Biochemist: Which surface of the target, a bacterial acylphosphatase, does this nanobody cover?

Target: MAHKPPIARRFLVRGRVQGVGYRYFAQRAANELGVTGFARNLDDGRVEVYAVGPEDKLSQLAGLLHRGPRWADVRGVEEKEAAVQQYGSFRIEA

Starting nanobody: EVQLVESGGGVVQPGGSLRLSCAASGFPVRYADMYWYRQAAGIERELIASITPSGSTYYVDSVKGRFTISRDNSENTMYLQMNSLRAEDTGLYYCTAEPDASYLPPDVDAYGYWGQGTLVTVSS

Backbone model:
């Protein structure tokens, strides 16, 4: 089955999600799924995840983002469509 | 091995001051995002202040202008200067960090180290 063109999603994660390794968790999940993009901390305490890949892989990523790493307390994940931008990998940004 | 040790808590009257310390080992605080969390009774830990490697700071509205986060790279220690303390500032104070990955193996359980915290009690 041929892959559809990649799509992009932006996830805004709220809760106790900074200082608990969330960006690293997101990077690891993205790498296992073959998804590119970035994760960064926002000044309001949320984490932004921008992700590019096949729709089914982004849906799997969303599920992992709702769970988060062991020390996180994810209280919500807002998902938005986003424009596709080229990334060579999934990066952690400050 | 990453370790964070909070200290400096105590009992103080409203309007008083305390300085909390977070002594770090296993990574340089210079290259880490560093965080202070507060936990009041019956409430989950909440982020109150943070500082980035570049020195950018964030404060929750309830502490802006009263609390100052800082770090001393030579002592590998982060501080929280707390002035004009109020009864609602009572709680356990925890620090945590997200070091540059080059200082930690990629293991999500290596982040979010929490010590026992340091207790701040503001009472009249």
């Amino acid at each position: 089955m041929a892959h559809k063109p990649p799509i992009a999603r932006r996830f805004l994660v709220r809760g106790r999600v900074q200082g608990v390794g969330y960006r690293y968790f997101a990077q690891r999940a993205a790498n296992e799924l073959g998804v590119t993009g970035f994760a960064r901390n926002l000044d309001d305490g949320r984490v932004e995840v921008y992700a590019v890949g096949p729709e089914d892989k982004l849906s799997q990523l969303a599920g992992l983002l709702h769970r988060g790493p062991r020390w996180a307390d994810v209280r919500g994940v807002e998902e938005k469509e986003a424009a596709v931008q080229q990334y060579g990998s999934f990066r952690i940004e400050a | 091995e990453v370790q964070l040790v909070e200290s400096g808590g105590g009992v103080v009257q409203p309007g008083g001051s305390l300085r909390l310390s977070c002594a770090a080992s296993g990574f340089p605080v210079r290259y880490a995002d560093m965080y202070w969390y507060r936990q009041a009774a019956g409430i989950e830990r909440e982020l109150i202040a943070s500082i980035t490697p570049s020195g950018s700071t964030y404060y929750v509205d309830s502490v802006k202008g009263r609390f100052t986060i800082s770090r001393d790279n030579s002592e590998n220690t982060m501080y929280l200067q707390m002035n004009s303390l109020r009864a609602e500032d009572t709680g356990l104070y925890y620090c945590t960090a997200e070091p540059d990955a080059s200082y930690l193996p990629p293991d999500v359980d290596a982040y979010g180290y929490w010590g026992q915290g340091t207790l701040v009690t503001v009472s009249s």

Structural biologist: It covers the target's loop from Arg16 to Gly21, the following helix, and patches around Asn41 and Trp71. Numbering runs sequentially along each chain, without an antibody scheme. All structures and binding effects here are computed, not measured.

Biochemist: How does mutating the binder's Thr96 to Gln, Glu98 to Lys and Pro106 to Ile, all in CDR3, change affinity?

Structural biologist: Probably lowers it, so the start stays. Thr96 and Glu98 hydrogen-bond to the target's loop backbone, and Glu98 pairs with target Arg23, which lysine would plausibly repel. Pro106's backbone bonds to target Arg28. No reliable pose emerges to show what changes.

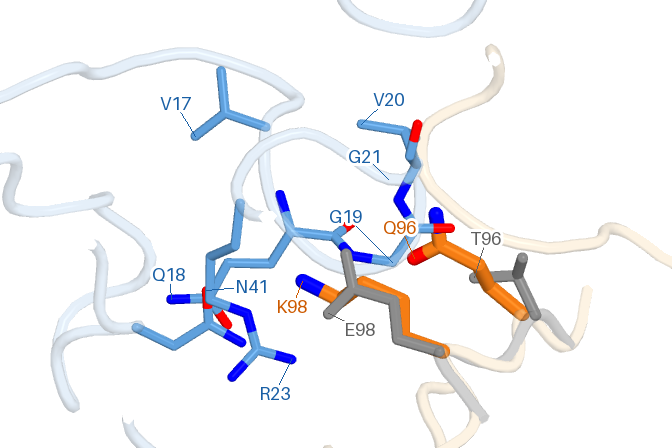
Glu98 to Lys and Thr96 to Gln overlaid on the earlier pose, with old side chains gray, new ones orange, and target residues including Gly19 and Arg23 blue. These views use one predicted model apiece and draw its polar contacts as dashes; the text goes by what most predictions agree on, which may be fewer bonds.

Biochemist: What do Tyr58 to Arg and Pro106 to Tyr do to binding?

Structural biologist: They strengthen predicted binding, making this the best design so far. In CDR2, Tyr58 simply rests against target Asp43; arginine adds a salt bridge to it and a hydrogen bond to the target's Asn41 backbone. Tyr106 only grazes target Arg28, so the charge pairing is the likelier cause, though neither mutation is isolated.

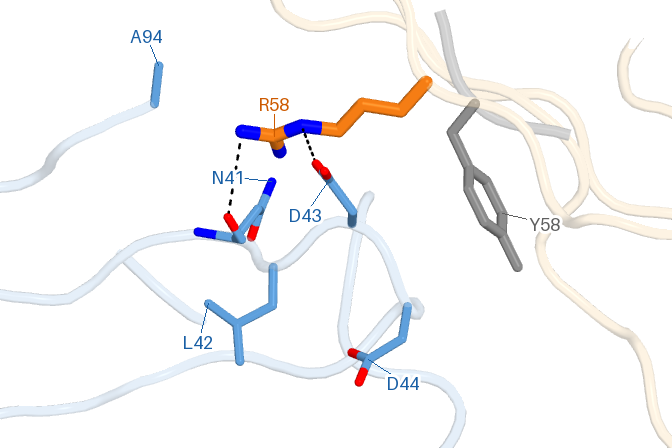
Tyr58 to Arg, with target Asn41 and Asp43.

Biochemist: Are Arg58 to Tyr, Ala97 to Met and Tyr111 to Arg tolerated without loss of affinity?

Structural biologist: No, predicted affinity falls sharply, and the pose is uncertain. Tyrosine cannot keep the salt bridge to target Asp43. In CDR3, methionine adds bulk near target Gly19, and arginine replaces a ring lying against target Gly21 and Tyr24. Any could contribute.

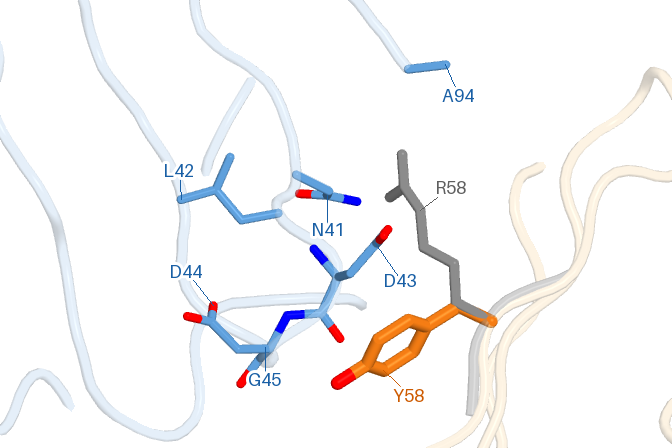
Arg58 to Tyr overlaid on the earlier pose, near target Asn41 and Asp43.

Biochemist: True or false: against the best design so far, Arg58 to Asn with Val108 to Thr changes binding very little.

Structural biologist: False; modelled binding deteriorates greatly. Asn58 bonds to the target's Asp43 backbone but offers no charge. In CDR3, Val108 touches target Tyr24, Phe25 and Arg28, whereas threonine keeps only Tyr24.

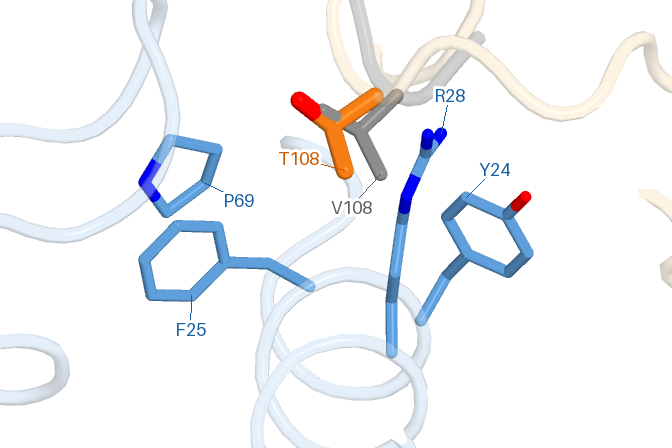
Val108 to Thr, with target Tyr24, Phe25 and Arg28.

Biochemist: How do Glu98 to Asp and Tyr106 to Leu change affinity?

Structural biologist: They probably lower it greatly. Glu98 reaches the backbone of target Gly19, Val20 and Gly21 as well as Arg23, while Tyr106 makes little contact. Aspartate keeps the charge but may be too short, an inference with no dependable pose behind it.

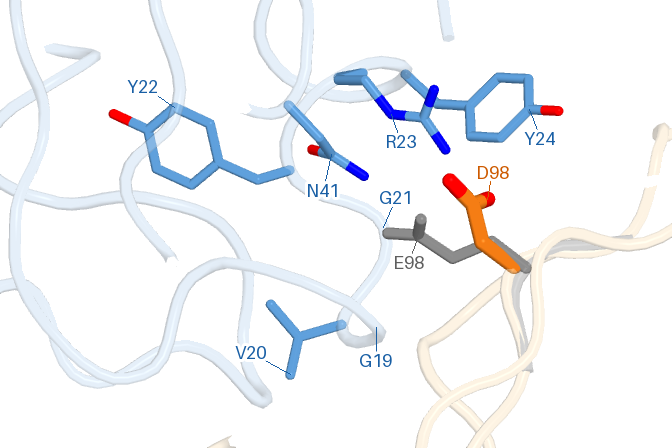
Glu98 to Asp overlaid on the earlier pose, near target Gly19, Gly21 and Arg23.

Biochemist: What do Arg58 to Gln and Glu98 to Leu do to binding?

Structural biologist: They weaken it severely in the prediction, leaving no clear placement. Neutral side chains cannot form the salt bridges to target Asp43 and Arg23, and leucine's cannot accept hydrogen bonds from the target's loop.

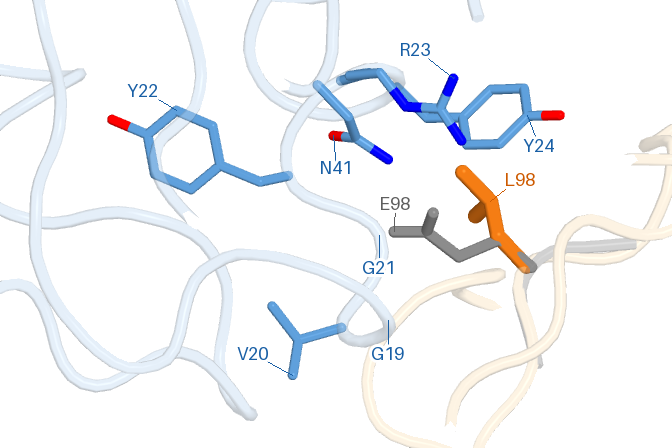
Glu98 to Leu overlaid on the earlier pose, near target Val20 and Arg23.

Biochemist: Are Pro53 to Ile, Ala101 to Pro and Ala110 to Glu tolerated without loss of affinity?

Structural biologist: Yes, and predicted affinity even improves, so all are carried forward. In CDR3, Pro101 settles against target Tyr24, which alanine only brushes, and Glu110 gains a hydrogen bond to target Trp71. Position 53 in CDR2 makes no lasting contact either way. The binder's Val108 and Tyr111 gain hydrogen bonds to target Arg28, though some contacts lapse, including Arg58's bond to target Asn41. Credit belongs to the set.

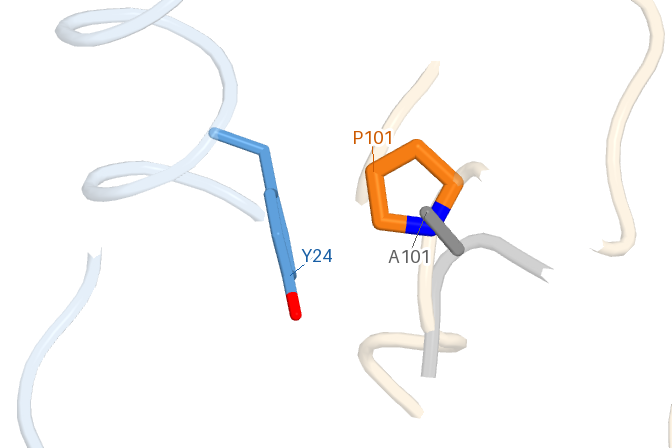
Ala101 to Pro, with target Tyr24.

Biochemist: True or false: Tyr35 to Leu with Asp100 to Leu changes that design's binding very little.

Structural biologist: False; computed binding is far worse, with no trustworthy pose. Tyr35 in CDR1 lies against target Gln18 and Gly19 and hydrogen-bonds to target Asn41. Leucine lacks both ring and hydroxyl. Asp100 in CDR3 hardly meets target Tyr24, but could influence the binder's loop shape.

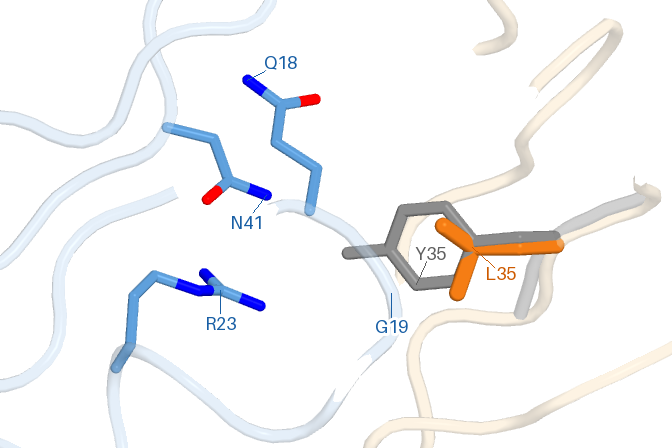
Tyr35 to Leu overlaid on the earlier pose, near target Gln18, Gly19 and Asn41.

Biochemist: How do Asp33 to Leu and Pro101 to Glu change affinity?

Structural biologist: They probably lower it a great deal, and the placement is unreliable. Leucine removes CDR1's salt bridge to target Arg23, while glutamate replaces the proline against target Tyr24 and may loosen CDR3.

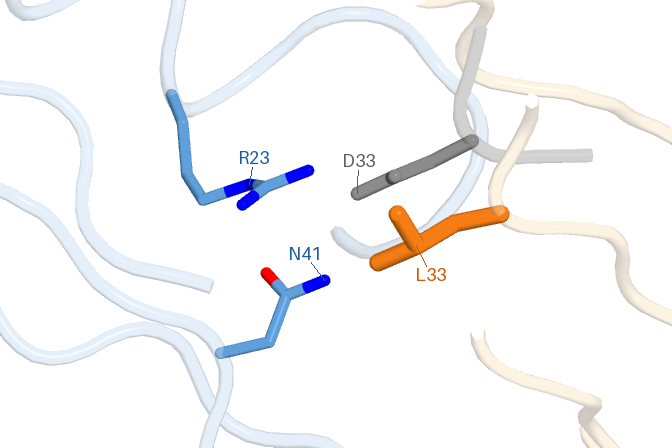
Asp33 to Leu, with target Arg23 and Asn41.

Biochemist: What do Tyr35 to Ala and Glu98 to Gly do to binding?

Structural biologist: They are expected to weaken it drastically. No convincing complex emerges, but both mutations strip away side chains that meet the target's loop around Gly19, presumably costing packing and hydrogen bonds together.

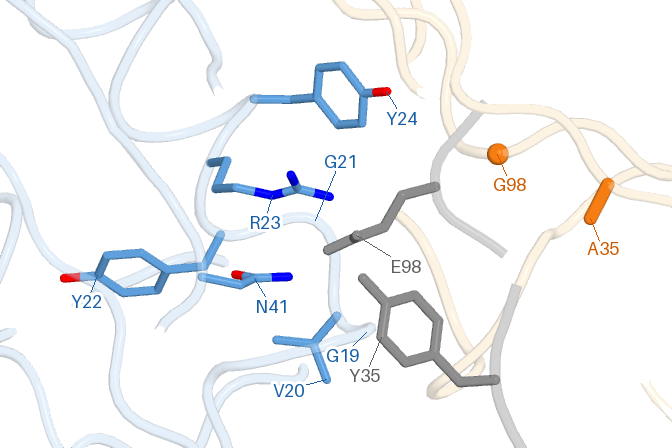
Glu98 to Gly and Tyr35 to Ala, with target Gly19, Arg23 and Asn41.

Biochemist: Are Asp33 to Gly and Val108 to Asp tolerated without loss of affinity?

Structural biologist: Yes, predicted affinity is about unchanged, though neither is kept. Gly33 gives up the salt bridge to target Arg23, and binder positions 108 and 111 lose hydrogen bonds to target Arg28. New salt bridges may compensate: binder Asp109 with target Arg28, and binder Glu110 with target Arg70.

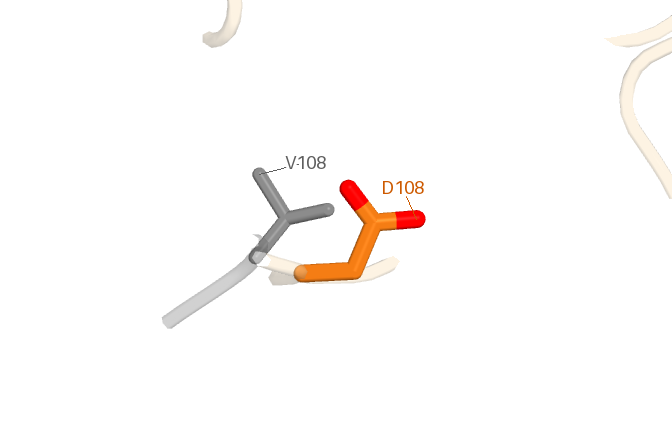
Close-up of the binder's Val108 to Asp.

Biochemist: True or false: Glu98 to His with Asp107 to His changes binding very little.

Structural biologist: False; predicted binding deteriorates badly, and the pose is unresolved. Asp107 in CDR3 has no stable target contact, so suspicion falls on position 98. A bulky, mostly neutral histidine seems a poor substitute for a carboxylate between the target's loop and Arg23.

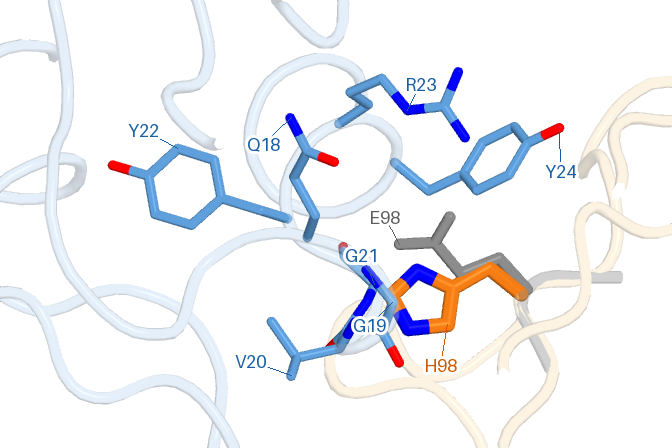
Glu98 to His overlaid on the earlier pose, near target Gly19 and Arg23.

Biochemist: How do Tyr35 to Glu, Thr96 to Asp and Val108 to Trp change affinity?

Structural biologist: They probably lower it steeply. Tyr35 and Thr96 both meet target Gly19, so acids there could crowd negative charge beside the binder's Glu98. Tryptophan might disturb position 108's backbone bond to target Arg28. Without a credible pose, these remain guesses.

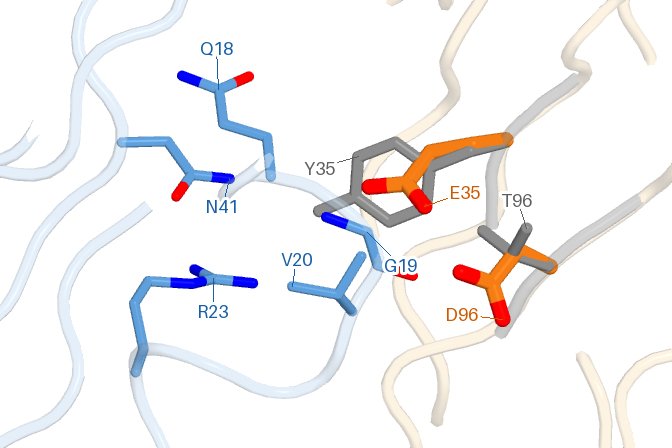
Tyr35 to Glu and Thr96 to Asp overlaid on the earlier pose, near target Gln18, Gly19 and Asn41.

Biochemist: What do Tyr106 to Pro and Val108 to Thr do to binding?

Structural biologist: They strengthen modelled binding, and this becomes the best design so far. The contacts don't explain it: neither residue at 106 steadily touches the target, and position 108 keeps its backbone bond to target Arg28. Thr108 also appears in the much poorer design with Asn58, which points to Asn58 as the problem there, although the backgrounds differ.

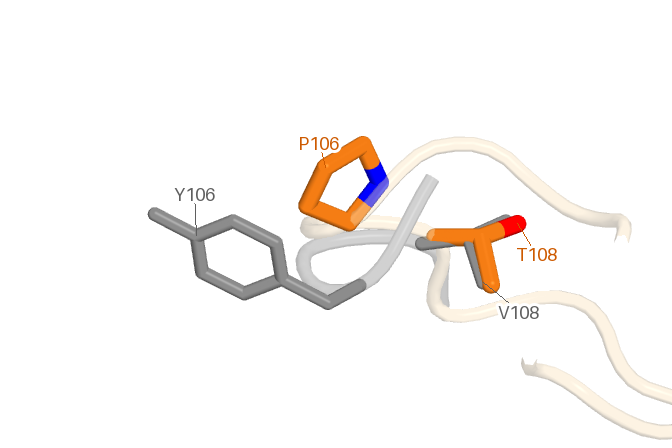
Close-up of the binder's Val108 to Thr and Tyr106 to Pro.

Biochemist: Are Pro101 to Tyr and Tyr111 to Glu tolerated without loss of affinity?

Structural biologist: No, much of the predicted affinity is lost. Position 101 still meets target Tyr24. Tyr111, however, lies across target Gly21, Tyr24, Phe25 and Arg28, hydrogen-bonding to the last, while glutamate sits against target Pro69 and Arg70 instead. Losing that aromatic cover on the helix is the likelier cause.

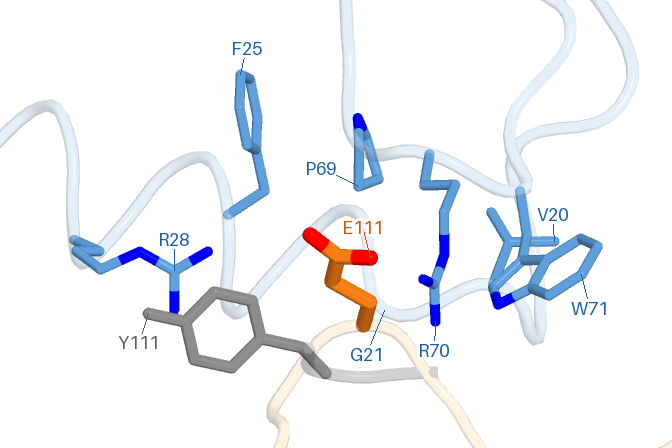
Tyr111 to Glu, with target Gly21, Phe25, Arg28, Pro69 and Arg70.

Biochemist: True or false: Asp33 to Glu with Arg58 to Asn changes binding very little.

Structural biologist: False; computed binding is much weaker. Glu33 preserves the salt bridge to target Arg23, but Asn58 trades arginine's contacts with target Asn41 and Asp43 for a bond to the Asp43 backbone. That again suggests the positive charge matters.

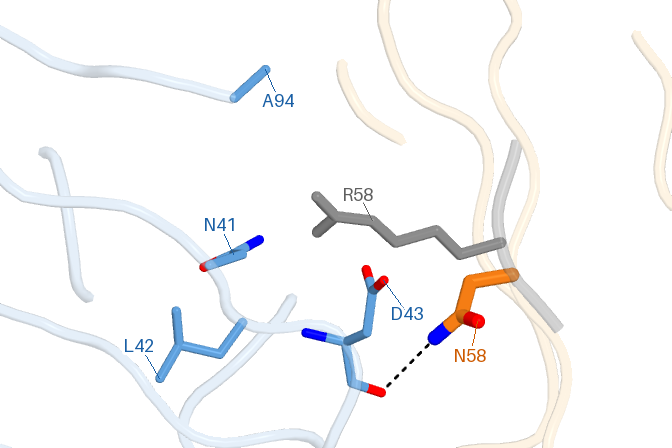
Arg58 to Asn, with target Asn41 and Asp43.

Biochemist: How do Tyr35 to Phe and Glu110 to Arg change affinity?

Structural biologist: They probably lower it greatly, with no settled pose. Phenylalanine lacks the hydroxyl for Tyr35's bonds to target Arg23 and Asn41. Arginine replaces the partner of target Trp71 and brings positive charge near the target's arginines. Either could be responsible.

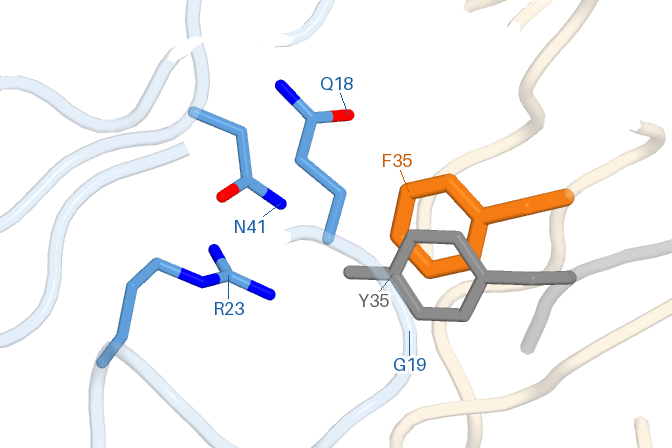
Tyr35 to Phe, with target Arg23 and Asn41.

Biochemist: Which design is best overall?

Structural biologist: The one carrying Pro53 to Ile, Tyr58 to Arg, Ala101 to Pro, Val108 to Thr and Ala110 to Glu. It is predicted to bind far better than the start, with a confidently modelled interface.

Its sequence: EVQLVESGGGVVQPGGSLRLSCAASGFPVRYADMYWYRQAAGIERELIASITISGSTRYVDSVKGRFTISRDNSENTMYLQMNSLRAEDTGLYYCTAEPDPSYLPPDTDEYGYWGQGTLVTVSS

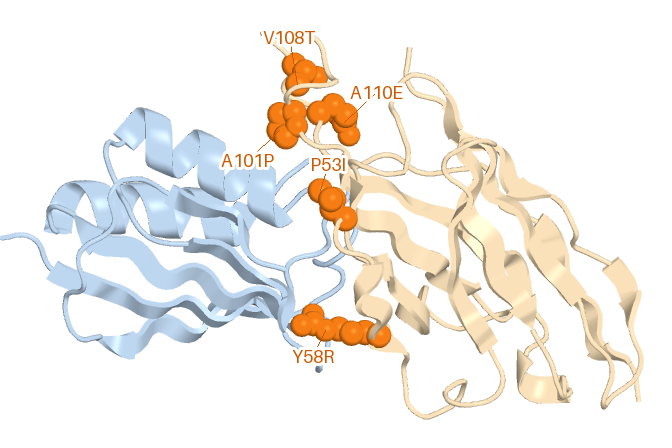
The whole complex, with the target pale blue, the binder pale orange, and side chains that differ from the start as orange spheres.

Biochemist: So what does this target want from a binder?

Structural biologist: The predictions favor glutamate at 98, with the reach and charge to engage the target's Gly19 to Gly21 backbone and Arg23, supported by Tyr35 and Thr96. They favor arginine at 58 opposite target Asp43, Tyr111 and Pro101 against the target's helix, and glutamate at 110 by target Trp71. Pro106 with Thr108 also does well, for unclear reasons. The framework's Tyr37, Leu47 and Trp114 add packing, but are never varied.

Designs fare worse when they replace Glu98, take the charge from 58, or give up tyrosine at 35 or 111, whereas Asp33 can go in at least one setting. Because the mutations come in groups, these preferences are inferred, most firmly at 98, 35 and 58, where the pattern recurs most.